Side chains at the interface of a minibinder and peptide deformylase

Our target is peptide deformylase, the enzyme that removes the formyl group from the first methionine of newly made bacterial proteins. The site that concerns us is a helix near the end of its chain, together with the loop that leads into it.

Here is the sequence of the target: MSVLQVLHIPDERLRKVAKPVEEVNAEIQRIVDDMFETMYAEEGIGLAATQVDIHQRIIVIDVSENRDERLVLINPELLEKSGETGIEEGCLSIPEQRALVPRAEKVKIRALDRDGKPFELEADGLLAICIQHEMDHLVGKLFMDYLSPLKQQRIRQKVEKLDRLKARA

And here is the starting design, a minibinder of 70 residues: QMSHEEYIERYFPDDADYVKEILNGDGLDEFIEYFGAQDFEELAASGDKGGEYLYTFYKFIKQYKEEQNQ

On the target, the site begins with Ser148 in the loop, followed by the nonpolar Pro149 and Leu150 at the head of the helix. From there it turns polar and largely basic, with residues including Lys151, Gln153, Arg154, Gln157 and Lys161. We will take the variants one at a time, each a single substitution in the binder, judged against the best design so far. All the structures and outcomes come from a computational model, so they are plausible predictions that no experiment has checked.

We begin with leucine 54 to arginine, which the calculation strongly disfavors. In the starting design, Leu54 sits in the binder's fifth helix and rests against the target's Pro149 and Leu150. With arginine there, the model cannot place the binder reliably. A long, charged side chain is probably a poor partner for this nonpolar patch, and we keep the leucine.

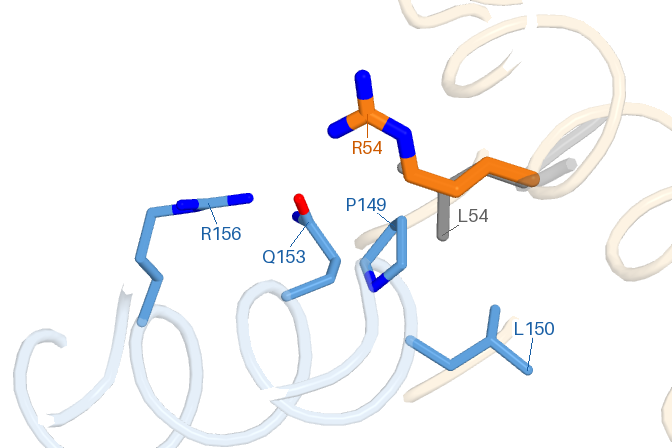
Leucine 54 to arginine, with the old side chain in gray, the new one in orange, and the target's Pro149, Leu150, Gln153 and Arg156 in blue. Dashes in these pictures mark polar contacts in a single prediction; the text follows the consensus of the predictions, so the two can differ.

With glutamate 30 to tyrosine, predicted binding is reduced. Glu30, in the binder's third helix, forms salt bridges with the target's Arg154 and Lys161. The variant has no dependable bound structure, so we cannot say where the ring goes, but a neutral tyrosine would not be expected to replace that attraction between opposite charges.

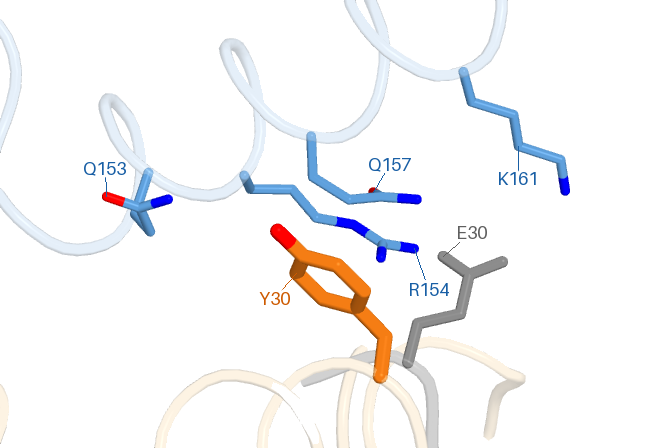
Glutamate 30 to tyrosine, shown with the target's Gln153, Arg154, Gln157 and Lys161.

At the same position, glutamate 30 to tryptophan is predicted to be severely damaging. Again the charge that paired with the target's Arg154 and Lys161 is gone, and again the binder's placement is uncertain. The bulky indole ring may add a difficulty of its own, though we have no trustworthy contacts to show it.

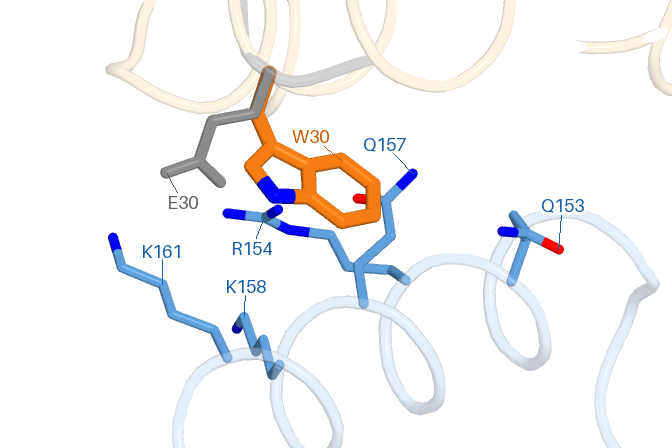
Glutamate 30 to tryptophan, laid onto the earlier design's pose beside the target's Gln153, Arg154, Gln157, Lys158 and Lys161.

Now take valine 19 to leucine, in the binder's second helix. Predicted binding is greatly reduced. Val19 only grazes the target's Leu150, yet with leucine the model finds no convincing way to dock the binder. The contacts do not explain so large an effect. Perhaps the longer, differently branched side chain disturbs the binder's own packing.

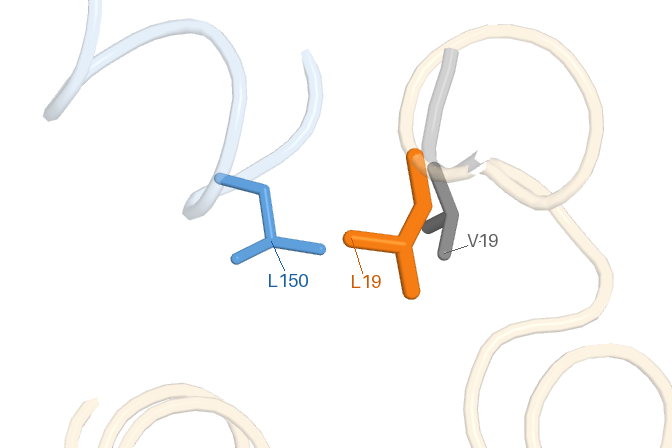
Valine 19 to leucine, shown with the target's Leu150.

Tyrosine 53 to methionine leaves predicted binding essentially unchanged. Tyr53, in the binder's fifth helix, lies just within reach of the target's Pro149 and Leu150, and the flexible, nonpolar methionine settles against them more fully. Meanwhile the binder's Tyr34 trades its packing against the target's Gln153 for packing against Arg156. The rearrangement brings no clear advantage, so we stay with the starting design.

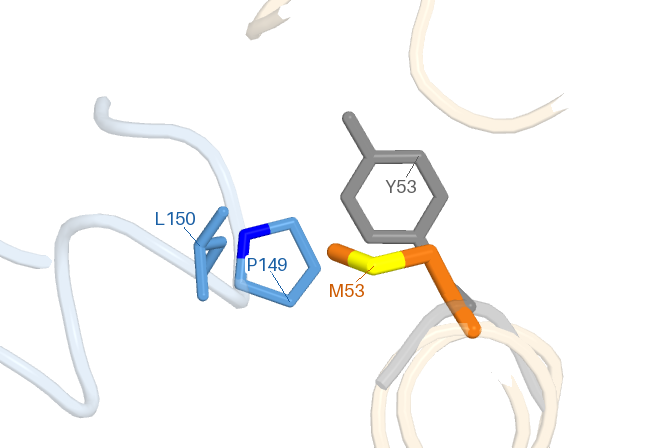
Tyrosine 53 to methionine, alongside Pro149 and Leu150 of the target.

Glutamate 30 to leucine is heavily disfavored by the calculation. Leucine is fairly close to glutamate in size and sits comfortably in helices, but it cannot form salt bridges with the target's Arg154 and Lys161, and no reliable complex emerges. This suggests that the trouble at binder position 30 goes beyond bulk and involves the missing carboxylate.

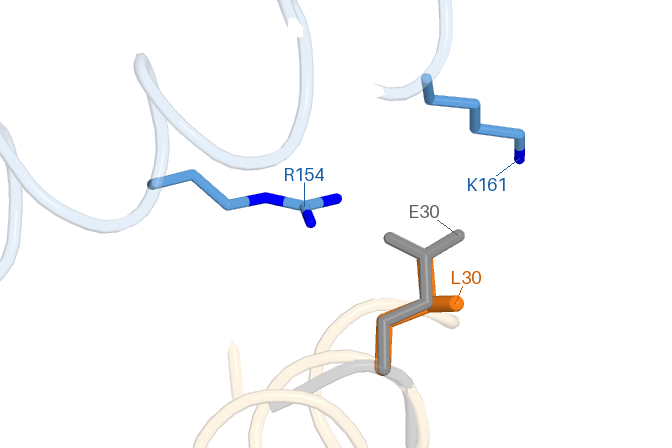
Glutamate 30 to leucine, superimposed on the earlier design's pose, with the target's Arg154 and Lys161.

For tyrosine 53 to tryptophan, predicted binding is sharply reduced. The tyrosine makes only glancing contact with the target's Pro149 and Leu150, and the tryptophan leaves the binding arrangement unresolved. Since methionine is tolerated here, a reasonable inference is that the space accepts a side chain that can bend more readily than a larger, rigid ring system.

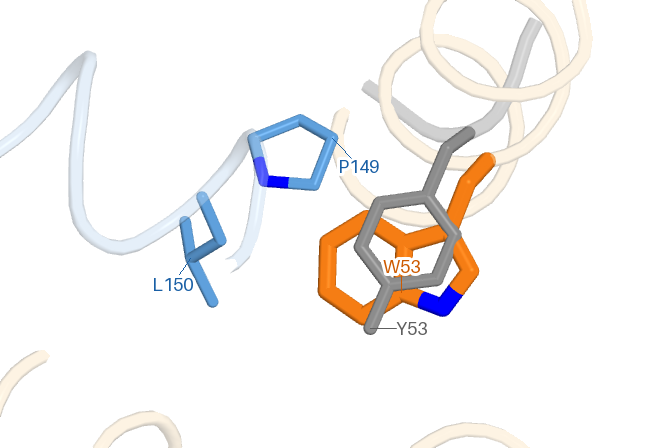
Tyrosine 53 to tryptophan, with the target's Pro149 and Leu150 in view.

Glycine 50 to aspartate is strongly favored by the calculation. Gly50, in the binder's fifth helix, hardly reaches the target's Pro149, whereas aspartate has a side chain to lay against the proline ring. Replacing a flexible glycine may also steady the binder's helix, and a negative charge may suit the positive end of the target helix's dipole, although the model shows no new salt bridge. We carry Asp50 forward in the best design so far.

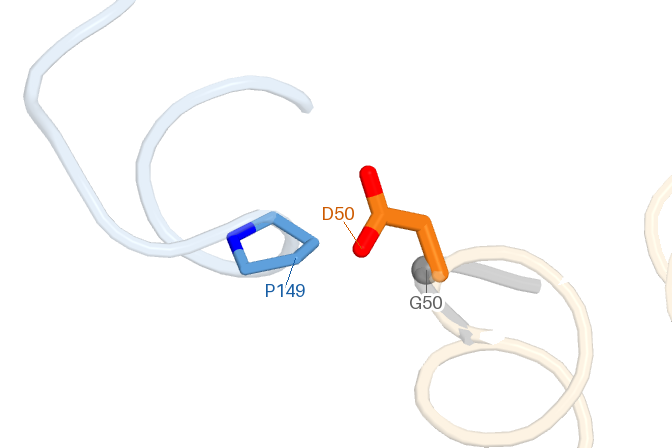
Glycine 50 to aspartate, next to the target's Pro149.

On that background, leucine 54 to tyrosine is predicted to be very damaging. The binder's Leu54 now lies against the target's Pro149 and Gln153, and with tyrosine the model no longer settles on a bound position. A long, flat ring tipped with a hydroxyl probably fits poorly where the compact leucine sits.

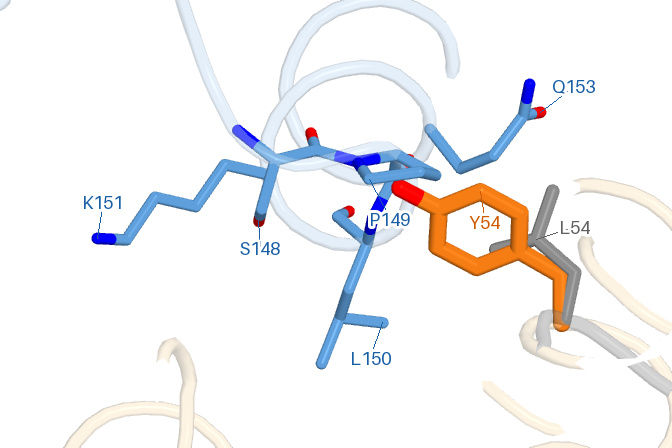
Leucine 54 to tyrosine, laid onto the earlier design's pose, with the target's Ser148, Pro149, Leu150, Lys151 and Gln153.

Glycine 27 to aspartate, in a loop of the binder, is predicted to be tolerated, with no real gain. Gly27 has no lasting contact with the target, while the aspartate forms a salt bridge with the target's Arg154. Elsewhere, however, the binder's Asp15 loses its salt bridge to the target's Lys151. The gain and the loss may simply cancel, and the glycine stays.

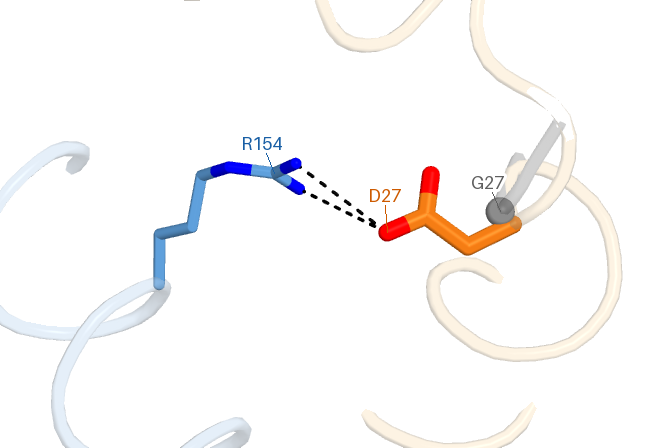
Glycine 27 to aspartate, shown with Arg154 of the target.

With glutamate 30 to glutamine, predicted binding is reduced. In the best design so far, Glu30 leans against the target's Lys161 and forms a salt bridge with it. Glutamine gives that up and merely brushes the target's Gln157. Because the two side chains have nearly the same shape, this is our cleanest indication that the charge itself matters.

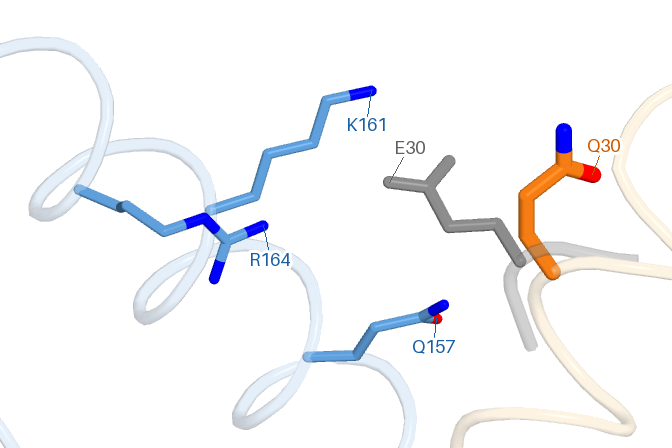
Glutamate 30 to glutamine, with the target's Gln157, Lys161 and Arg164.

One residue along the binder's third helix, phenylalanine 31 to valine is predicted to be advantageous. Phe31 spreads across the target's Leu150, Arg154 and Gln157, and valine retains only the contact with Arg154. The binder's Ile22 also leaves the target's Leu150, and the binder's Tyr34 loses its hydrogen bond and packing with the target's Gln153. In exchange, a backbone hydrogen bond appears between the binder's Glu30 and the target's Gln157. The smaller side chain may let the helices sit together more comfortably, though the contacts alone would hardly lead us to expect a gain. Val31 joins Asp50 in the best design so far.

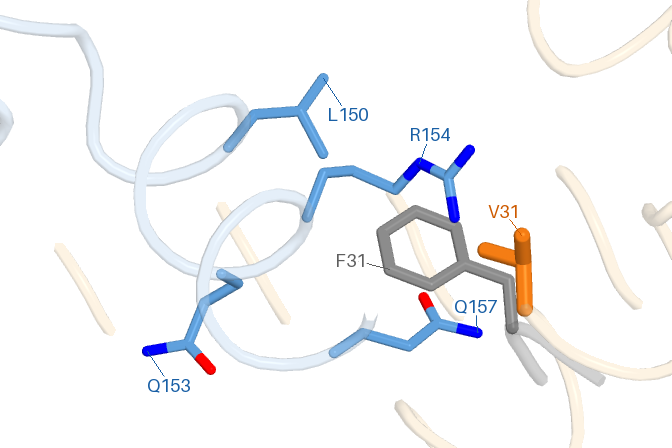
Phenylalanine 31 to valine, among the target's Leu150, Gln153, Arg154 and Gln157.

Tyrosine 18 to glutamine leaves predicted binding about where it is. From the binder's second helix, Tyr18 lies against the target's Leu150, Lys151 and Arg154, while glutamine only skims Lys151 and Arg154. A new backbone hydrogen bond between the binder's Asp14 and the target's Lys151 may make up for the lost packing. With nothing to choose between them, we keep the tyrosine.

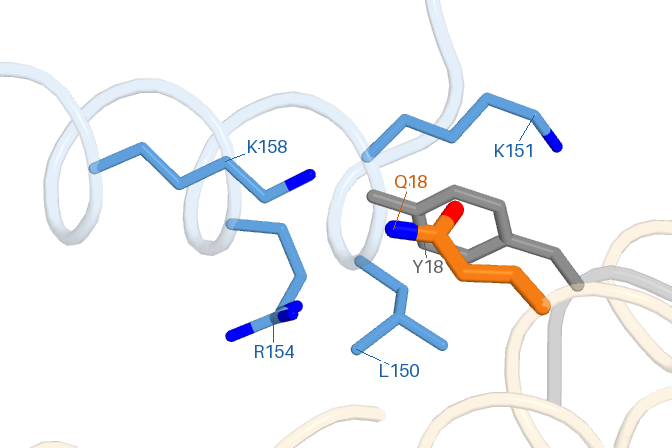
Tyrosine 18 to glutamine, shown with the target's Leu150, Lys151, Arg154 and Lys158.

The calculation strongly disfavors valine 31 to arginine. Like the valine, the new side chain touches the target's Arg154, but it now brings one positive charge close to another. The binder's Ile22 loses its contact with that same target arginine, and the backbone hydrogen bond between the binder's Glu30 and the target's Gln157 disappears. Repulsion is the likely cause, perhaps made worse by the extra bulk.

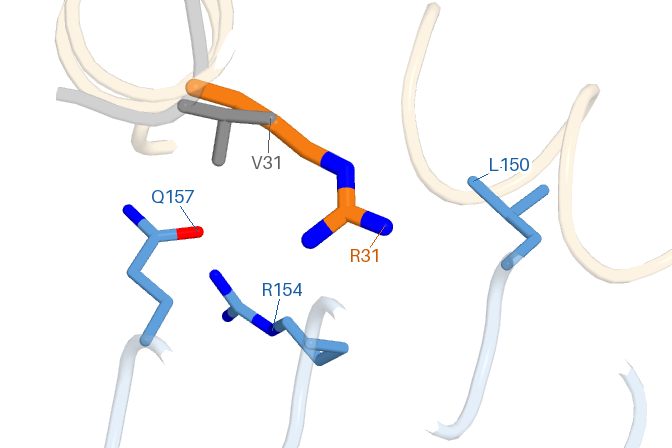
Valine 31 to arginine, beside the target's Leu150, Arg154 and Gln157.

We return to glutamate 30 to tryptophan, now with Asp50 and Val31 in the binder, and predicted binding is greatly reduced. This time we can see the ring resting on the target's Arg154 and Gln157. Gone are the salt bridge to the target's Lys161 and the backbone hydrogen bond to Gln157, and the binder's Ile22 and Val31 both lose their hold on the target's Arg154. The new packing appears to be poor compensation for what it displaces.

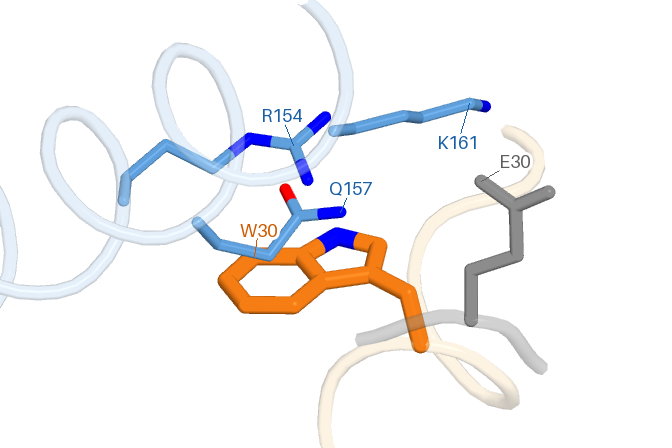
Glutamate 30 to tryptophan, with Arg154, Gln157 and Lys161 of the target.

Aspartate 15 to tryptophan is predicted to be highly damaging. From a binder loop, Asp15 forms a hydrogen bond with the target's Ser148, nestles against Leu150 and pairs its charge with Lys151. The variant yields no credible bound structure. Presumably a large, neutral ring cannot reproduce the polar interactions that a short carboxylate makes at the head of the target helix.

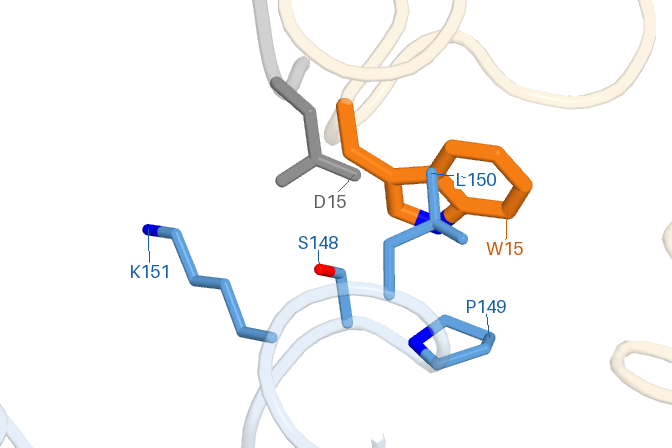
Aspartate 15 to tryptophan, shown with the target's Ser148, Pro149, Leu150 and Lys151.

With leucine 54 to glutamine, predicted binding is steeply reduced. In the best design so far, Leu54 touches the target's Pro149, Leu150 and Gln153. Glutamine still reaches Pro149 and Leu150 but loses Gln153, and the target's Leu150 gains contact with the binder's Tyr53 while losing it with the binder's Tyr18. These shifts look modest for such a penalty, which may come from burying a polar amide against a nonpolar surface.

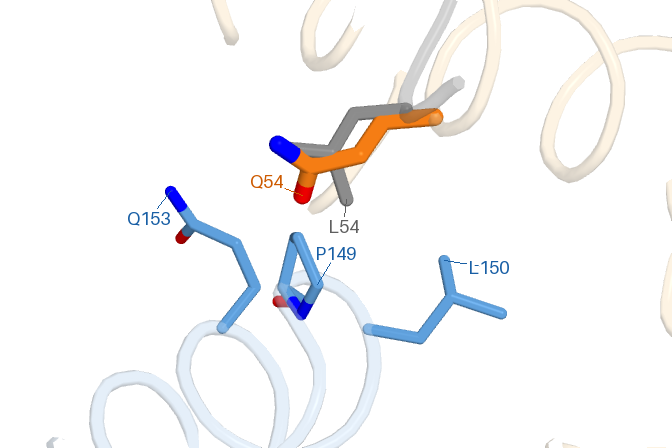
Leucine 54 to glutamine, alongside the target's Pro149, Leu150 and Gln153.

Valine 31 to asparagine is disfavored by the calculation. Where valine sits against the target's Arg154, asparagine makes only faint contact with Arg154 and Gln157. The binder's Tyr34 regains its hydrogen bond to the target's Gln153, but that does not make up the difference. Small size alone seems insufficient here, and valine's nonpolar surface probably contributes too.

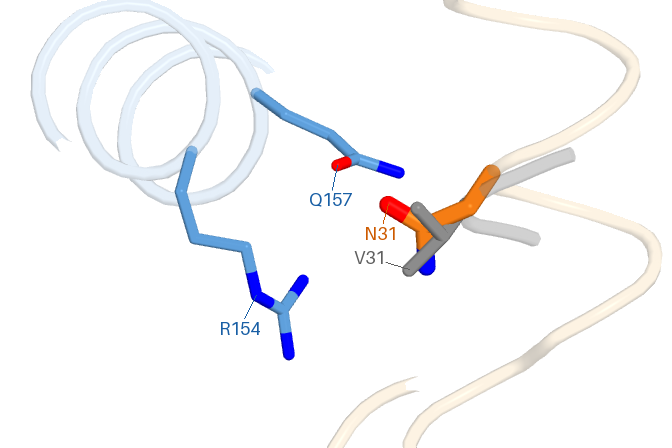
Valine 31 to asparagine, with the target's Arg154 and Gln157.

The best design overall therefore carries two substitutions, glycine 50 to aspartate and phenylalanine 31 to valine. Its predicted binding is greatly improved over the starting design, and the model is confident about its interface.

Here is its sequence: QMSHEEYIERYFPDDADYVKEILNGDGLDEVIEYFGAQDFEELAASGDKDGEYLYTFYKFIKQYKEEQNQ

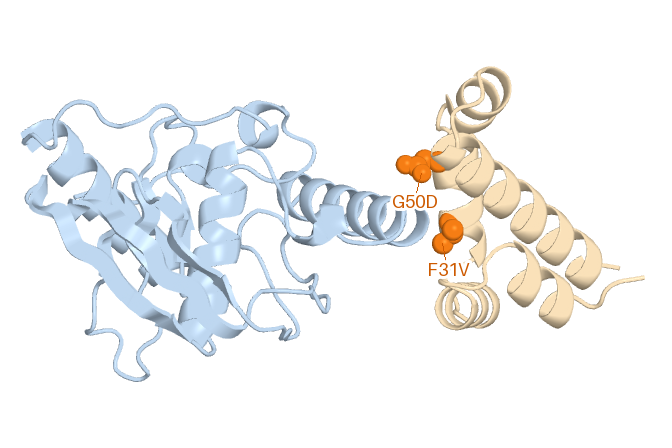
The whole final complex, with the target in pale blue, the binder in pale orange, and the binder's substituted Val31 and Asp50 as orange spheres.

So what does this target want from a binder? Around the target's Pro149 and Leu150, the predictions favor a closely fitting, mostly nonpolar cover, supplied by the binder's Leu54 together with Tyr18, Phe35, Tyr53 and Phe57. Leucine is much preferred at position 54 over arginine, tyrosine or glutamine. At the edges of this patch, the predictions favor short acidic side chains on the binder: Asp50 against the target's Pro149, and Asp15 engaging the target's Ser148 and Lys151.

Farther along the helix, they favor glutamate at binder position 30, paired with the target's Lys161, and a small nonpolar valine at position 31, against the target's Arg154. The binder has some latitude for glutamine at 18, aspartate at 27 or methionine at 53, though none brings a predicted gain. The things to avoid, by these predictions, are removing the acids at 15 and 30, putting a positive or polar side chain at 31, and enlarging Val19 to leucine or Tyr53 to tryptophan, even though both start out only lightly in touch with the target.